# A nanobody against a VOC domain-containing protein

The target is a VOC domain-containing protein, or possibly one domain of it: MDIKNIDHIVLSVADVDASVKFYEEVLGMQAFCFTGADGQERKAVKFGATKINFHDLRAPVKPNAKNMTAGSADICLICAQPLEEILEELKSKGVAPIDGIVARSGANGKIRSLYLRDPDGNLLELSNYV

The starting binder is a nanobody of 121 residues: QVQLQESGGGLVQPGGSLRLSCAASGRTISRYSVSWFRQAPGKEREFVAVAARSSGRAFYADSVQGRFTVSRDDAKNTVYLQMNSLKPEDTAVYYCAILSDSRDEPPRLYWGQGTQVTVSS

This is the structural model for those sequences.
């Protein structure tokens, strides 16, 4: 078996429209819709070569995570802008990071990181490789 | 591939001024935010300032706010750091850096070779 990449992740959320708005307006990801296997419209955001699908906690889609819980994800995102510029952008949008900038270890070496919460309280780490 | 070369460092008395240059080759810097960092002996590199791409906006570390100014000359492919009211605490090697972008690799900071600034009487 030879796994190459994470193709996408799924977040279980309380309000799909609020999540899409956050990831689009705060993080600059591209919102889009697609038709799920059950024929229903699904909302997502994409960035780089990856996407995040949003599943409504009140309307589960099978198969699903065994324990669908809002705010249980911890995700590190590699950014193409210096973190100090990102800090000022977040400030202008009324979004306060909960920690950072601090030194951390990434999958491919040392990173600098700041941390924030999405609408469900998921932990988002925004990072630059150094 | 981008190459960055800092210049304009030197010895200056407290209260004096210096202007550092960051000349780039291999890429046009107008499409990149250009950062300045500094490293005093025995310390980690610390952020000084960033010149945002194309917008003319700049952001500064608290320790230099009001004393340092970044500017860019896209025709010369160069970014400047004007340092006024220099203090002994500003003594460091100053580096410019850009965050490169590649679809096939995660972006990372590319550093110049540095220029020494010494503030001493």
């Amino acid at each position: 078996m030879d796994i190459k990449n994470i193709d996408h992740i799924v977040l279980s959320v309380a309000d799909v429209d609020a999540s899409v708005k956050f990831y689009e307006e705060v993080l600059g990801m591209q919102a889009f819709c697609f038709t799920g296997a059950d024929g229903q419209e699904r909302k997502a955001v994409k960035f780089g070569a990856t996407k995040i699908n949003f599943h409504d906690l009140r309307a589960p889609v099978k198969p699903n995570a065994k324990n669908m819980t809002a705010g249980s994800a911890d995700i590190c995102l590699i950014c193409a802008q210096p973190l100090e510029e990102i800090l000022e952008e977040l400030k202008s949008k009324g979004v306060a990071p909960i920690d950072g900038i601090v030194a951390r270890s990434g999958a491919n070496g040392k990173i600098r990181s700041l941390y924030l919460r999405d609408p469900d309280g998921n932990l988002l780490e925004l990072s630059n490789y150094v | 591939q981008v190459q960055l070369q800092e210049s304009g460092g030197g010895l200056v008395q407290p209260g004096g001024s210096l202007r550092l240059s960051c000349a780039a080759s291999g890429r046009t810097i107008s499409r990149y935010s250009v950062s300045w960092f500094r490293q005093a002996p025995g310390k980690e590199r610390e952020f000084v300032a960033v010149a945002a791409r194309s917008s003319g906006r700049a952001f500064y570390a608290d320790s230099v706010q009001g004393r340092f100014t970044v500017s860019r000359d896209d025709a010369k492919n160069t970014v400047y750091l004007q340092m006024n009211s220099l203090k002994p605490e500003d003594t460091a090697v100053y580096y410019c850096a850009i965050l490169s972008d590649s679809r096939d690799e995660p972006p990372r900071l590319y550093w110049g070779q540095g220029t020494q600034v010494t503030v001493s009487s």

## The site

The nanobody's CDR3 loop covers two neighboring stretches of the target. Its Leu99 lies against the target's Ala80, Gln81, Pro82 and Asn128, while Pro106 to Leu109 run past the target's Ile78, Ala80, Tyr129 and Val130. Beside this patch, an acidic target helix presents Glu84, Glu85 and Glu88 to the binder's Ser33 (CDR1), Phe47 (framework) and Phe59 (CDR2). Another framework residue, Phe37, rests on the target's Arg112.

Nothing here is measured in a lab: every structure and every mutation's effect is a computed prediction. Residues are numbered sequentially along each chain, not by an antibody scheme. All mutations are in the binder, and each mutant is compared with its parent, the best design up to that point.

## CDR3 and the surface around the target's Pro82

The first mutant combines L99Y and S100A in CDR3, and it comes out behind in the prediction. The parent's Leu99 fits against the target's Ala80 to Pro82 and Asn128, while its Ser100 has no lasting contact. The mutant cannot be placed reliably on the target, so there are no new contacts to read, and either mutation could be responsible.

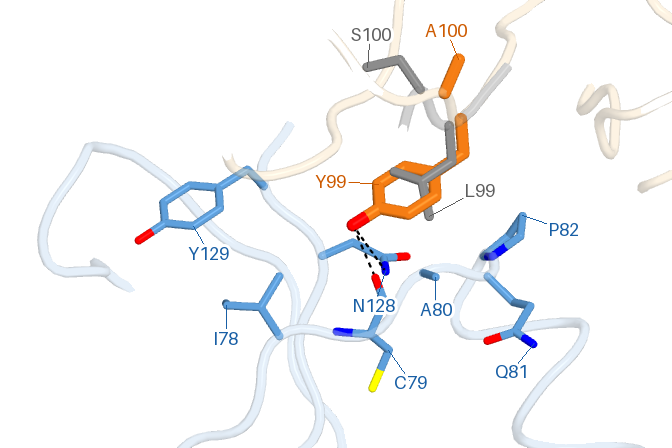
L99Y and S100A near the target's Ala80, Gln81, Pro82 and Asn128, with old side chains in gray, new ones in orange and target residues in blue. Here and below, any dashes link polar atoms that lie close in one sampled model; the text goes by what most predictions agree on, which may be fewer bonds.

Pairing L99Y with A58T in CDR2 sends computed binding down. Ala58 has no steady hold on the target in the parent, and the mutant's placement is again uncertain. The shared tyrosine, bulkier and stiffer than leucine, is a natural suspect, but neither mutant tests it alone.

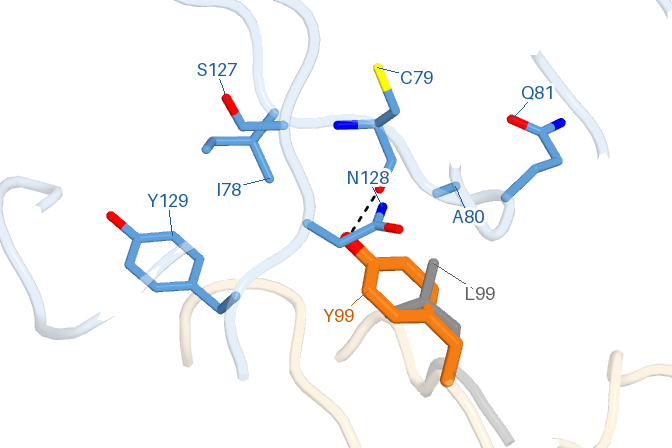
L99Y beside the target's Ile78 to Gln81 and Ser127 to Tyr129.

With L109F alone, farther along CDR3, computed binding goes up. Leu109 touches the target's Val130 and forms a backbone-to-backbone hydrogen bond with its Tyr129. Phe109 keeps both and also reaches the target's Pro82 and Asn128, while the binder's Arg53 comes to rest on the target's Gln81. The broad ring probably covers surface that leucine leaves open. This mutant becomes the parent.

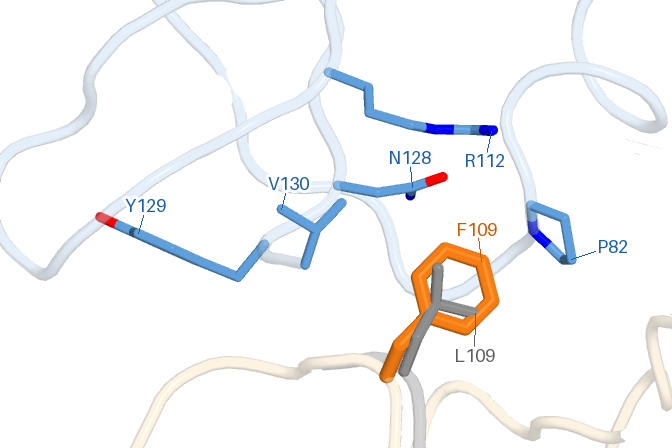
L109F among the target's Pro82, Arg112, Asn128, Tyr129 and Val130.

The next mutant carries R53I in CDR2 and L99H, and it falls far behind in the prediction. Ile53 gives up arginine's contact with the target's Gln81 and only grazes Glu85. His99 retains leucine's neighbors and adds a hydrogen bond to the backbone of the target's Ala80. The binder's Ala52 and Ser54 also pick up contacts with the target's Glu85. Burying a polar ring, or removing a positive charge near an acidic helix, could outweigh these gains, but the two effects cannot be separated.

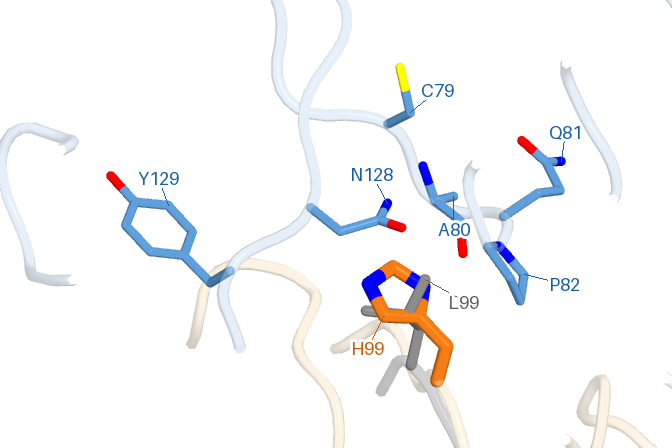
L99H with the target's Cys79 to Pro82, Asn128 and Tyr129.

R108Y, on its own, brings a large drop in computed binding. In the parent, the binder's Arg108 lies along the target's Tyr129 and hydrogen-bonds to the backbone of the target's Asn108. With tyrosine, no dependable arrangement of the complex emerges. Arginine's flexible reach and its charged, hydrogen-donating tip seem hard for a ring to replace.

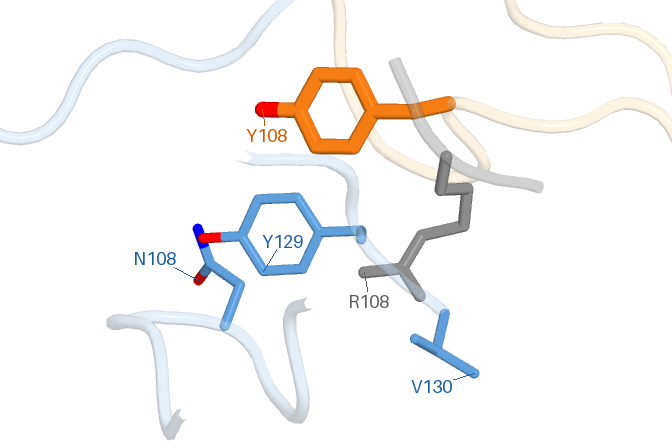
R108Y near the target's Asn108, Tyr129 and Val130.

## CDR1 and the two ends of CDR3

S33W puts tryptophan into CDR1, and the mutant comes out behind in the prediction. Ser33 touches the target's Pro82 and hydrogen-bonds to its Glu85. Trp33 spreads over Gln81, Pro82 and Glu85 without that bond. Elsewhere, the binder's Pro107 gains the target's Ile78 and Cys79, and Arg53 leaves the target's Gln81. Touching more of the target is evidently no guarantee of a better predicted fit.

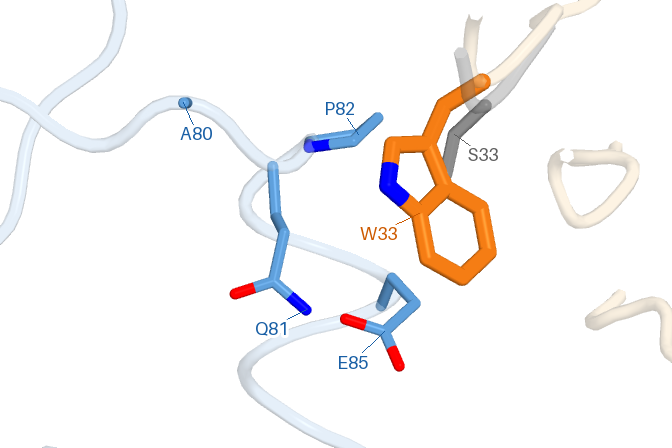
S33W against the target's Ala80, Gln81, Pro82 and Glu85.

R57K in CDR2 arrives together with F109Y, and the pair comes out ahead in the prediction. Neither arginine nor lysine at 57 holds a steady contact. Tyr109 preserves the backbone bond to the target's Tyr129 and the packing on Asn128 and Val130, but no longer touches Pro82, and the binder's Arg53 loses the target's Gln81. These contacts do not explain the gain, and neither mutation can claim it alone. Both pass into the new parent.

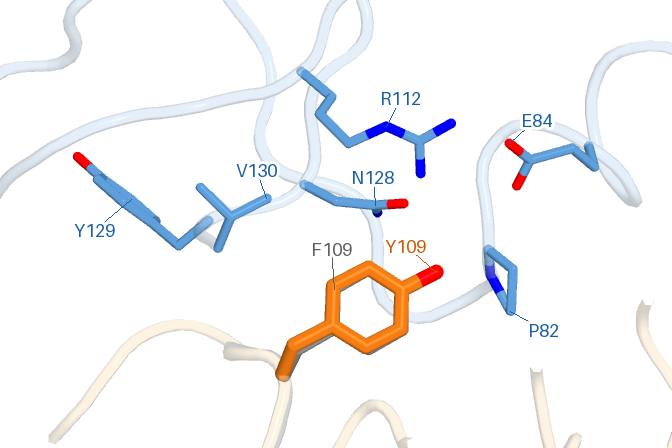
F109Y with the target's Pro82, Glu84, Arg112 and Asn128 to Val130.

Combining L99F with Y109L makes computed binding go down sharply. The parent's Leu99 and Tyr109 both meet the target's Asn128, and this mutant in effect exchanges their aliphatic and aromatic characters. Its position on the target is unresolved. Returning to leucine at 109 plausibly gives up the earlier benefit of a ring, and Phe99 may add a cost of its own.

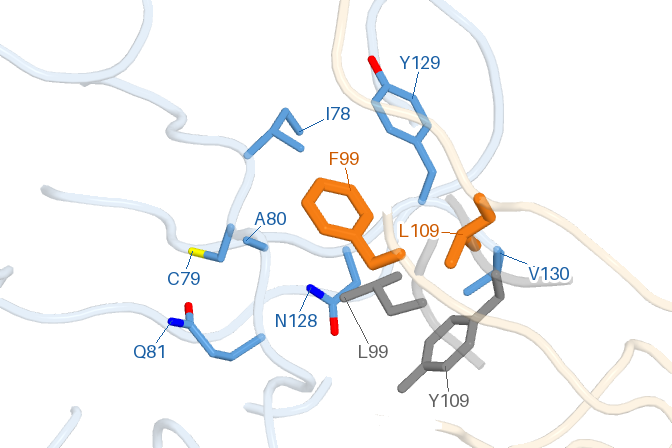
L99F and Y109L near the target's Ile78 to Gln81 and Asn128 to Val130.

S54R in CDR2 with L99Y finishes about level in the prediction. Position 54 makes no stable contact before or after. Tyr99 keeps leucine's packing and hydrogen-bonds to the target's Asn128 and Cys79 backbone, while the binder's Tyr109 gains a bond to the target's Arg112. However, the binder's Pro107 shifts from the target's Ala80 to Ile78, and Arg108 loses its bonds to the target's backbone at Asn108 and Val130. Tyrosine can therefore fit at 99 in this background, apparently by trading one set of bonds for another. The parent stays.

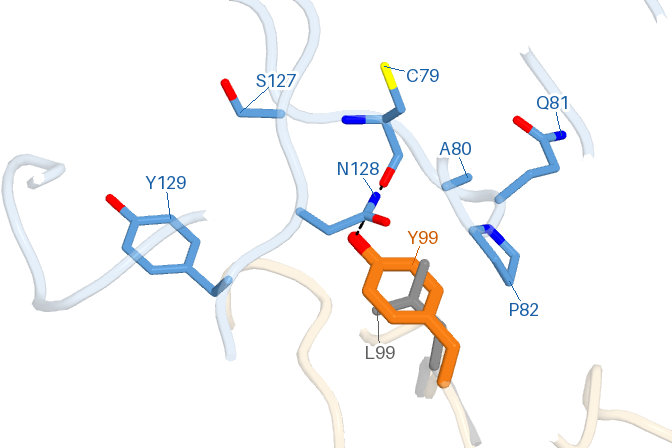
L99Y between the target's Cys79 to Pro82 and Ser127 to Tyr129.

## CDR1, CDR2 and the target's acidic helix

When S33W is made alone in the Tyr109 parent, computed binding goes down. This time Trp33 keeps serine's hydrogen bond to the target's Glu85 while packing on Gln81, Pro82 and Glu85. A missing bond thus cannot be the general explanation for tryptophan's cost. Its bulk is a likelier cause, though the contacts do not show this directly.

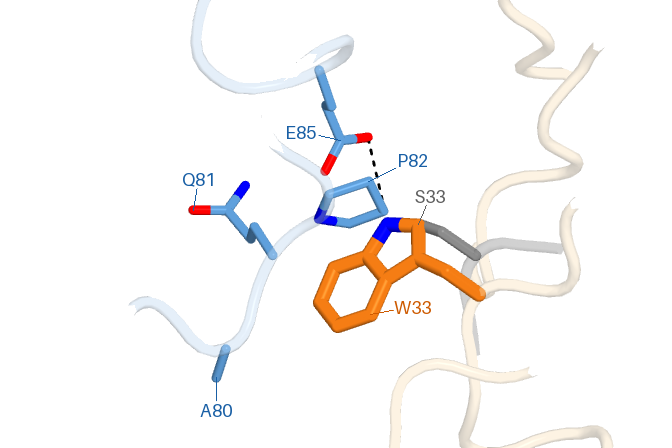
S33W beside the target's Ala80 to Pro82 and Glu85.

Two CDR2 mutations, A52S and F59M, together move the design ahead in the prediction. Ala52 simply touches the target's Glu85, whereas Ser52 hydrogen-bonds to it. A hydroxyl suits a carboxylate and adds very little volume. Met59 lies against the target's Glu85 and Glu88 as phenylalanine does, and its flexible chain may follow them more easily. The credit belongs to the pair, and both mutations are carried forward.

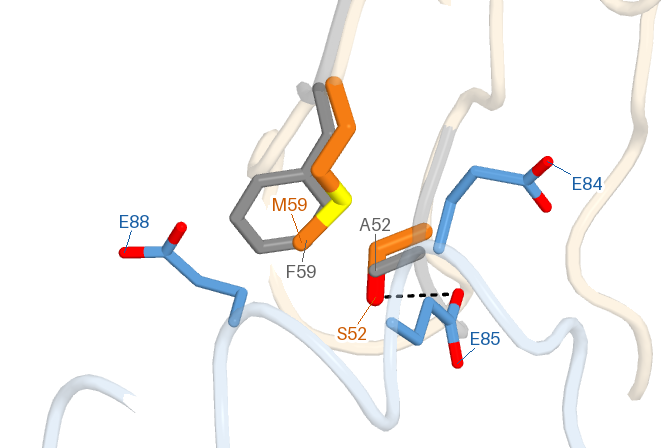
F59M and A52S facing the target's Glu84, Glu85 and Glu88.

In this new parent, S33W plus S54R lowers computed binding. Trp33 again extends serine's contacts to the target's Gln81 and remains bonded to Glu85. Arg54, like the serine it replaces, finds no steady partner despite the acidic helix nearby. Across the interface, the binder's Arg108 loses its bond to the backbone of the target's Asn108, which may contribute.

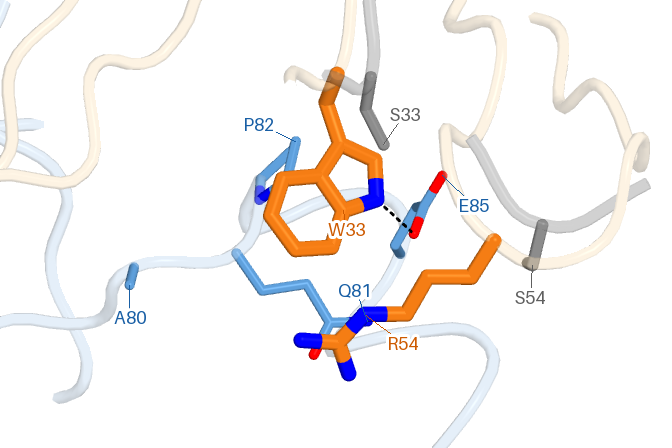
S33W and S54R, shown with the target's Ala80, Gln81, Pro82 and Glu85.

S33W by itself in the same parent also comes out behind in the prediction, so the drop does not require Arg54. Trp33 covers the target's Gln81, Pro82 and Glu85 but lacks serine's hydrogen bond, and the binder's Leu99 loses touch with the target's Asn128. The large ring may be nudging its neighbors out of place.

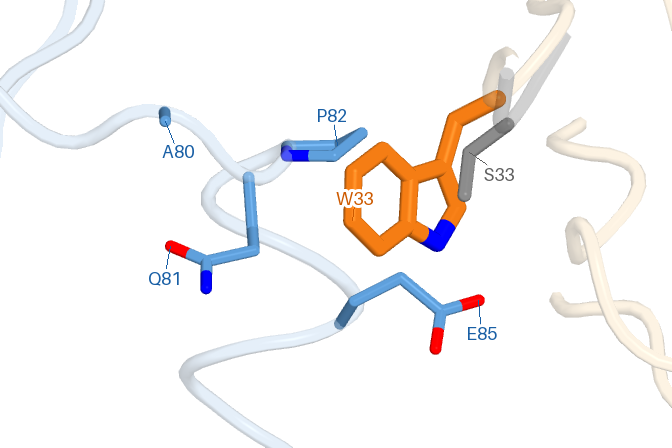
S33W next to the target's Ala80 to Pro82 and Glu85.

For S33W combined with L99Y, computed binding goes down. Trp33 keeps the bond to the target's Glu85, and Tyr99 adds bonds to the target's Asn128 and Cys79 backbone. The earlier rearrangement largely recurs: the binder's Tyr109 bonds to the target's Arg112, Pro107 moves from the target's Ala80 to Ile78, and Arg108 releases the target's Asn108. The result is consistent with a roughly even trade at 99 on top of a penalty at 33.

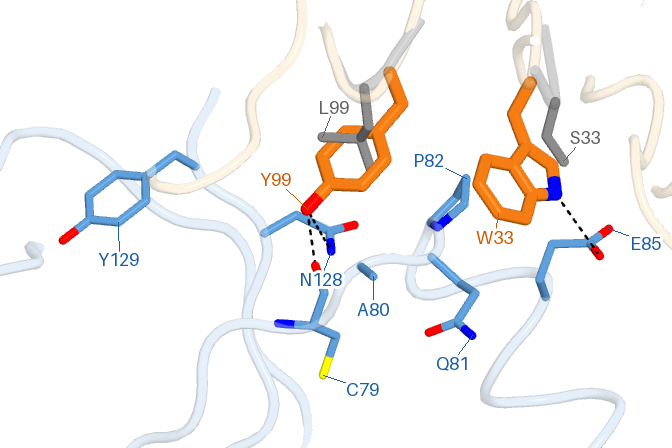
L99Y and S33W around the target's Cys79 to Pro82, Glu85, Asn128 and Tyr129.

## The helix and the target's backbone near Tyr129

A mutant with S33N and R108E lands far behind in the prediction. In the parent, Ser33 bonds to the target's Glu85, and Arg108 to the target's backbone at Asn108 and Val130. The mutant has no trustworthy placement. Glutamate reverses arginine's charge and cannot donate hydrogen bonds to backbone carbonyls, making it a plausible cause, although Asn33 may share the blame.

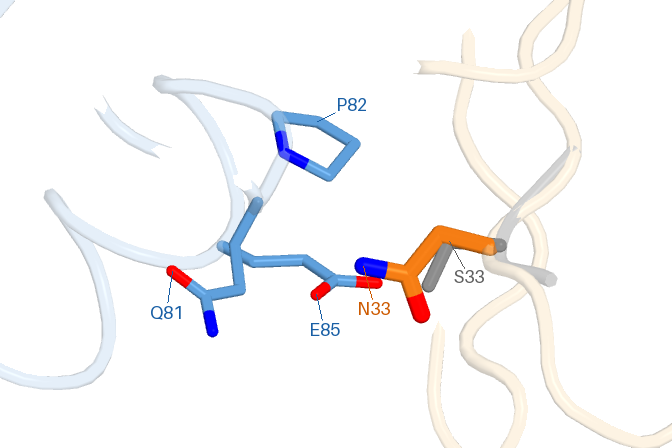
S33N near the target's Gln81, Pro82 and Glu85, with the mutant laid onto the parent's pose.

S33W with M59F, which restores the original residue at 59, leaves computed binding below the parent's. Phe59 touches the target's Glu85 and Glu88 just as methionine does. Trp33 packs on the target's Gln81, Pro82 and Glu85 with the hydrogen bond intact, while the binder's Arg108 loses its bond to the target's Asn108. Because tryptophan is costly by itself, this says little about methionine versus phenylalanine.

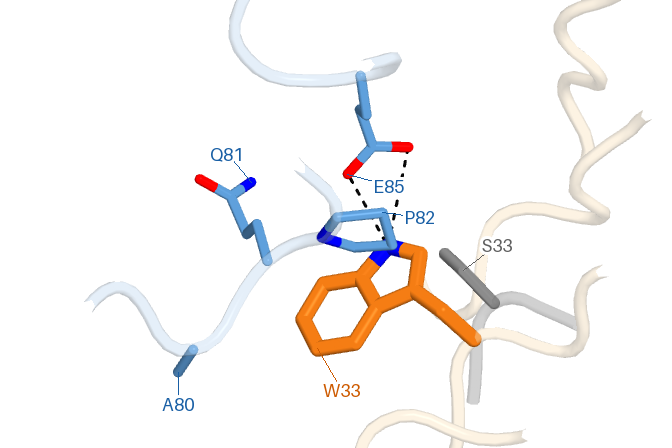
S33W with the target's Ala80, Gln81, Pro82 and Glu85.

With S52N and R108F, computed binding goes down steeply. Asn52 retains serine's hydrogen bond to the target's Glu85 and also presses against it. Phe108 touches the target's Asn108 and Tyr129, but its side chain cannot make arginine's bonds to the backbone at Asn108 and Val130. Given the result for R108Y alone, losing arginine is the likelier cause, though Asn52 is not tested separately.

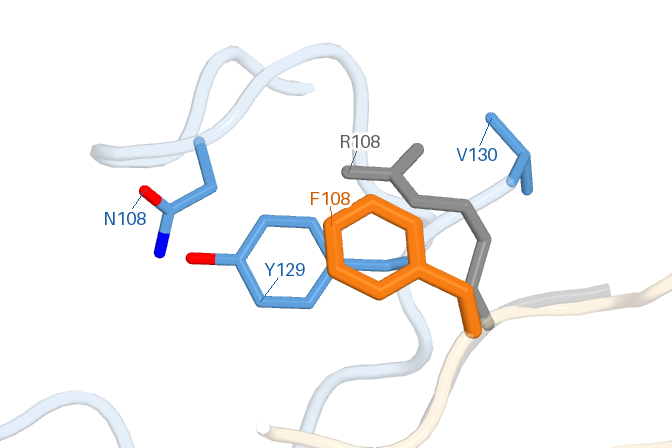
R108F against the target's Asn108, Tyr129 and Val130.

## The final complex

The best design differs from the start by A52S, R57K, F59M and L109Y: QVQLQESGGGLVQPGGSLRLSCAASGRTISRYSVSWFRQAPGKEREFVAVASRSSGKAMYADSVQGRFTVSRDDAKNTVYLQMNSLKPEDTAVYYCAILSDSRDEPPRYYWGQGTQVTVSS

It comes out far ahead of the starting nanobody in the prediction, and its modelled interface is moderately confident. Whether it really binds is unknown.

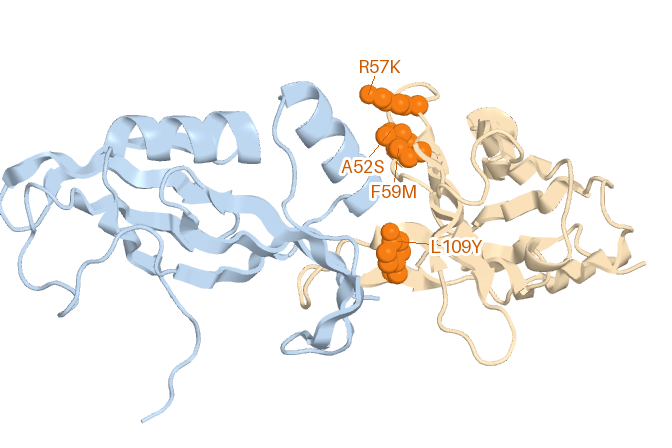
The whole final complex, with the target in pale blue, the binder in pale orange and the side chains that differ from the start as orange spheres.

## What this target wants from a binder

In CDR3, the predictions favor arginine at binder position 108, where it lies on the target's Tyr129 and bonds to the target's backbone at Asn108 and Val130. They favor an aromatic ring at 109, covering the target's Asn128 and Val130 while the main chain pairs with Tyr129. Leucine suits 99, against the target's Ala80 to Pro82 and Asn128. Mutants with a ring there at best draw level, though each carries a second mutation.

At the acidic helix, the predictions favor small hydrogen-bond donors facing the target's Glu85: serine at 33, and serine at 52 as tested together with methionine at 59. The binder's Phe37, Phe47, Val50, Pro106 and Pro107 supply further packing, but their importance is untested.

The changes to avoid, on these predictions, are tryptophan at 33 and an aromatic or acidic residue in place of Arg108. An added contact is best judged alongside what it displaces, since several mutants gain hydrogen bonds or packing without any gain in computed binding.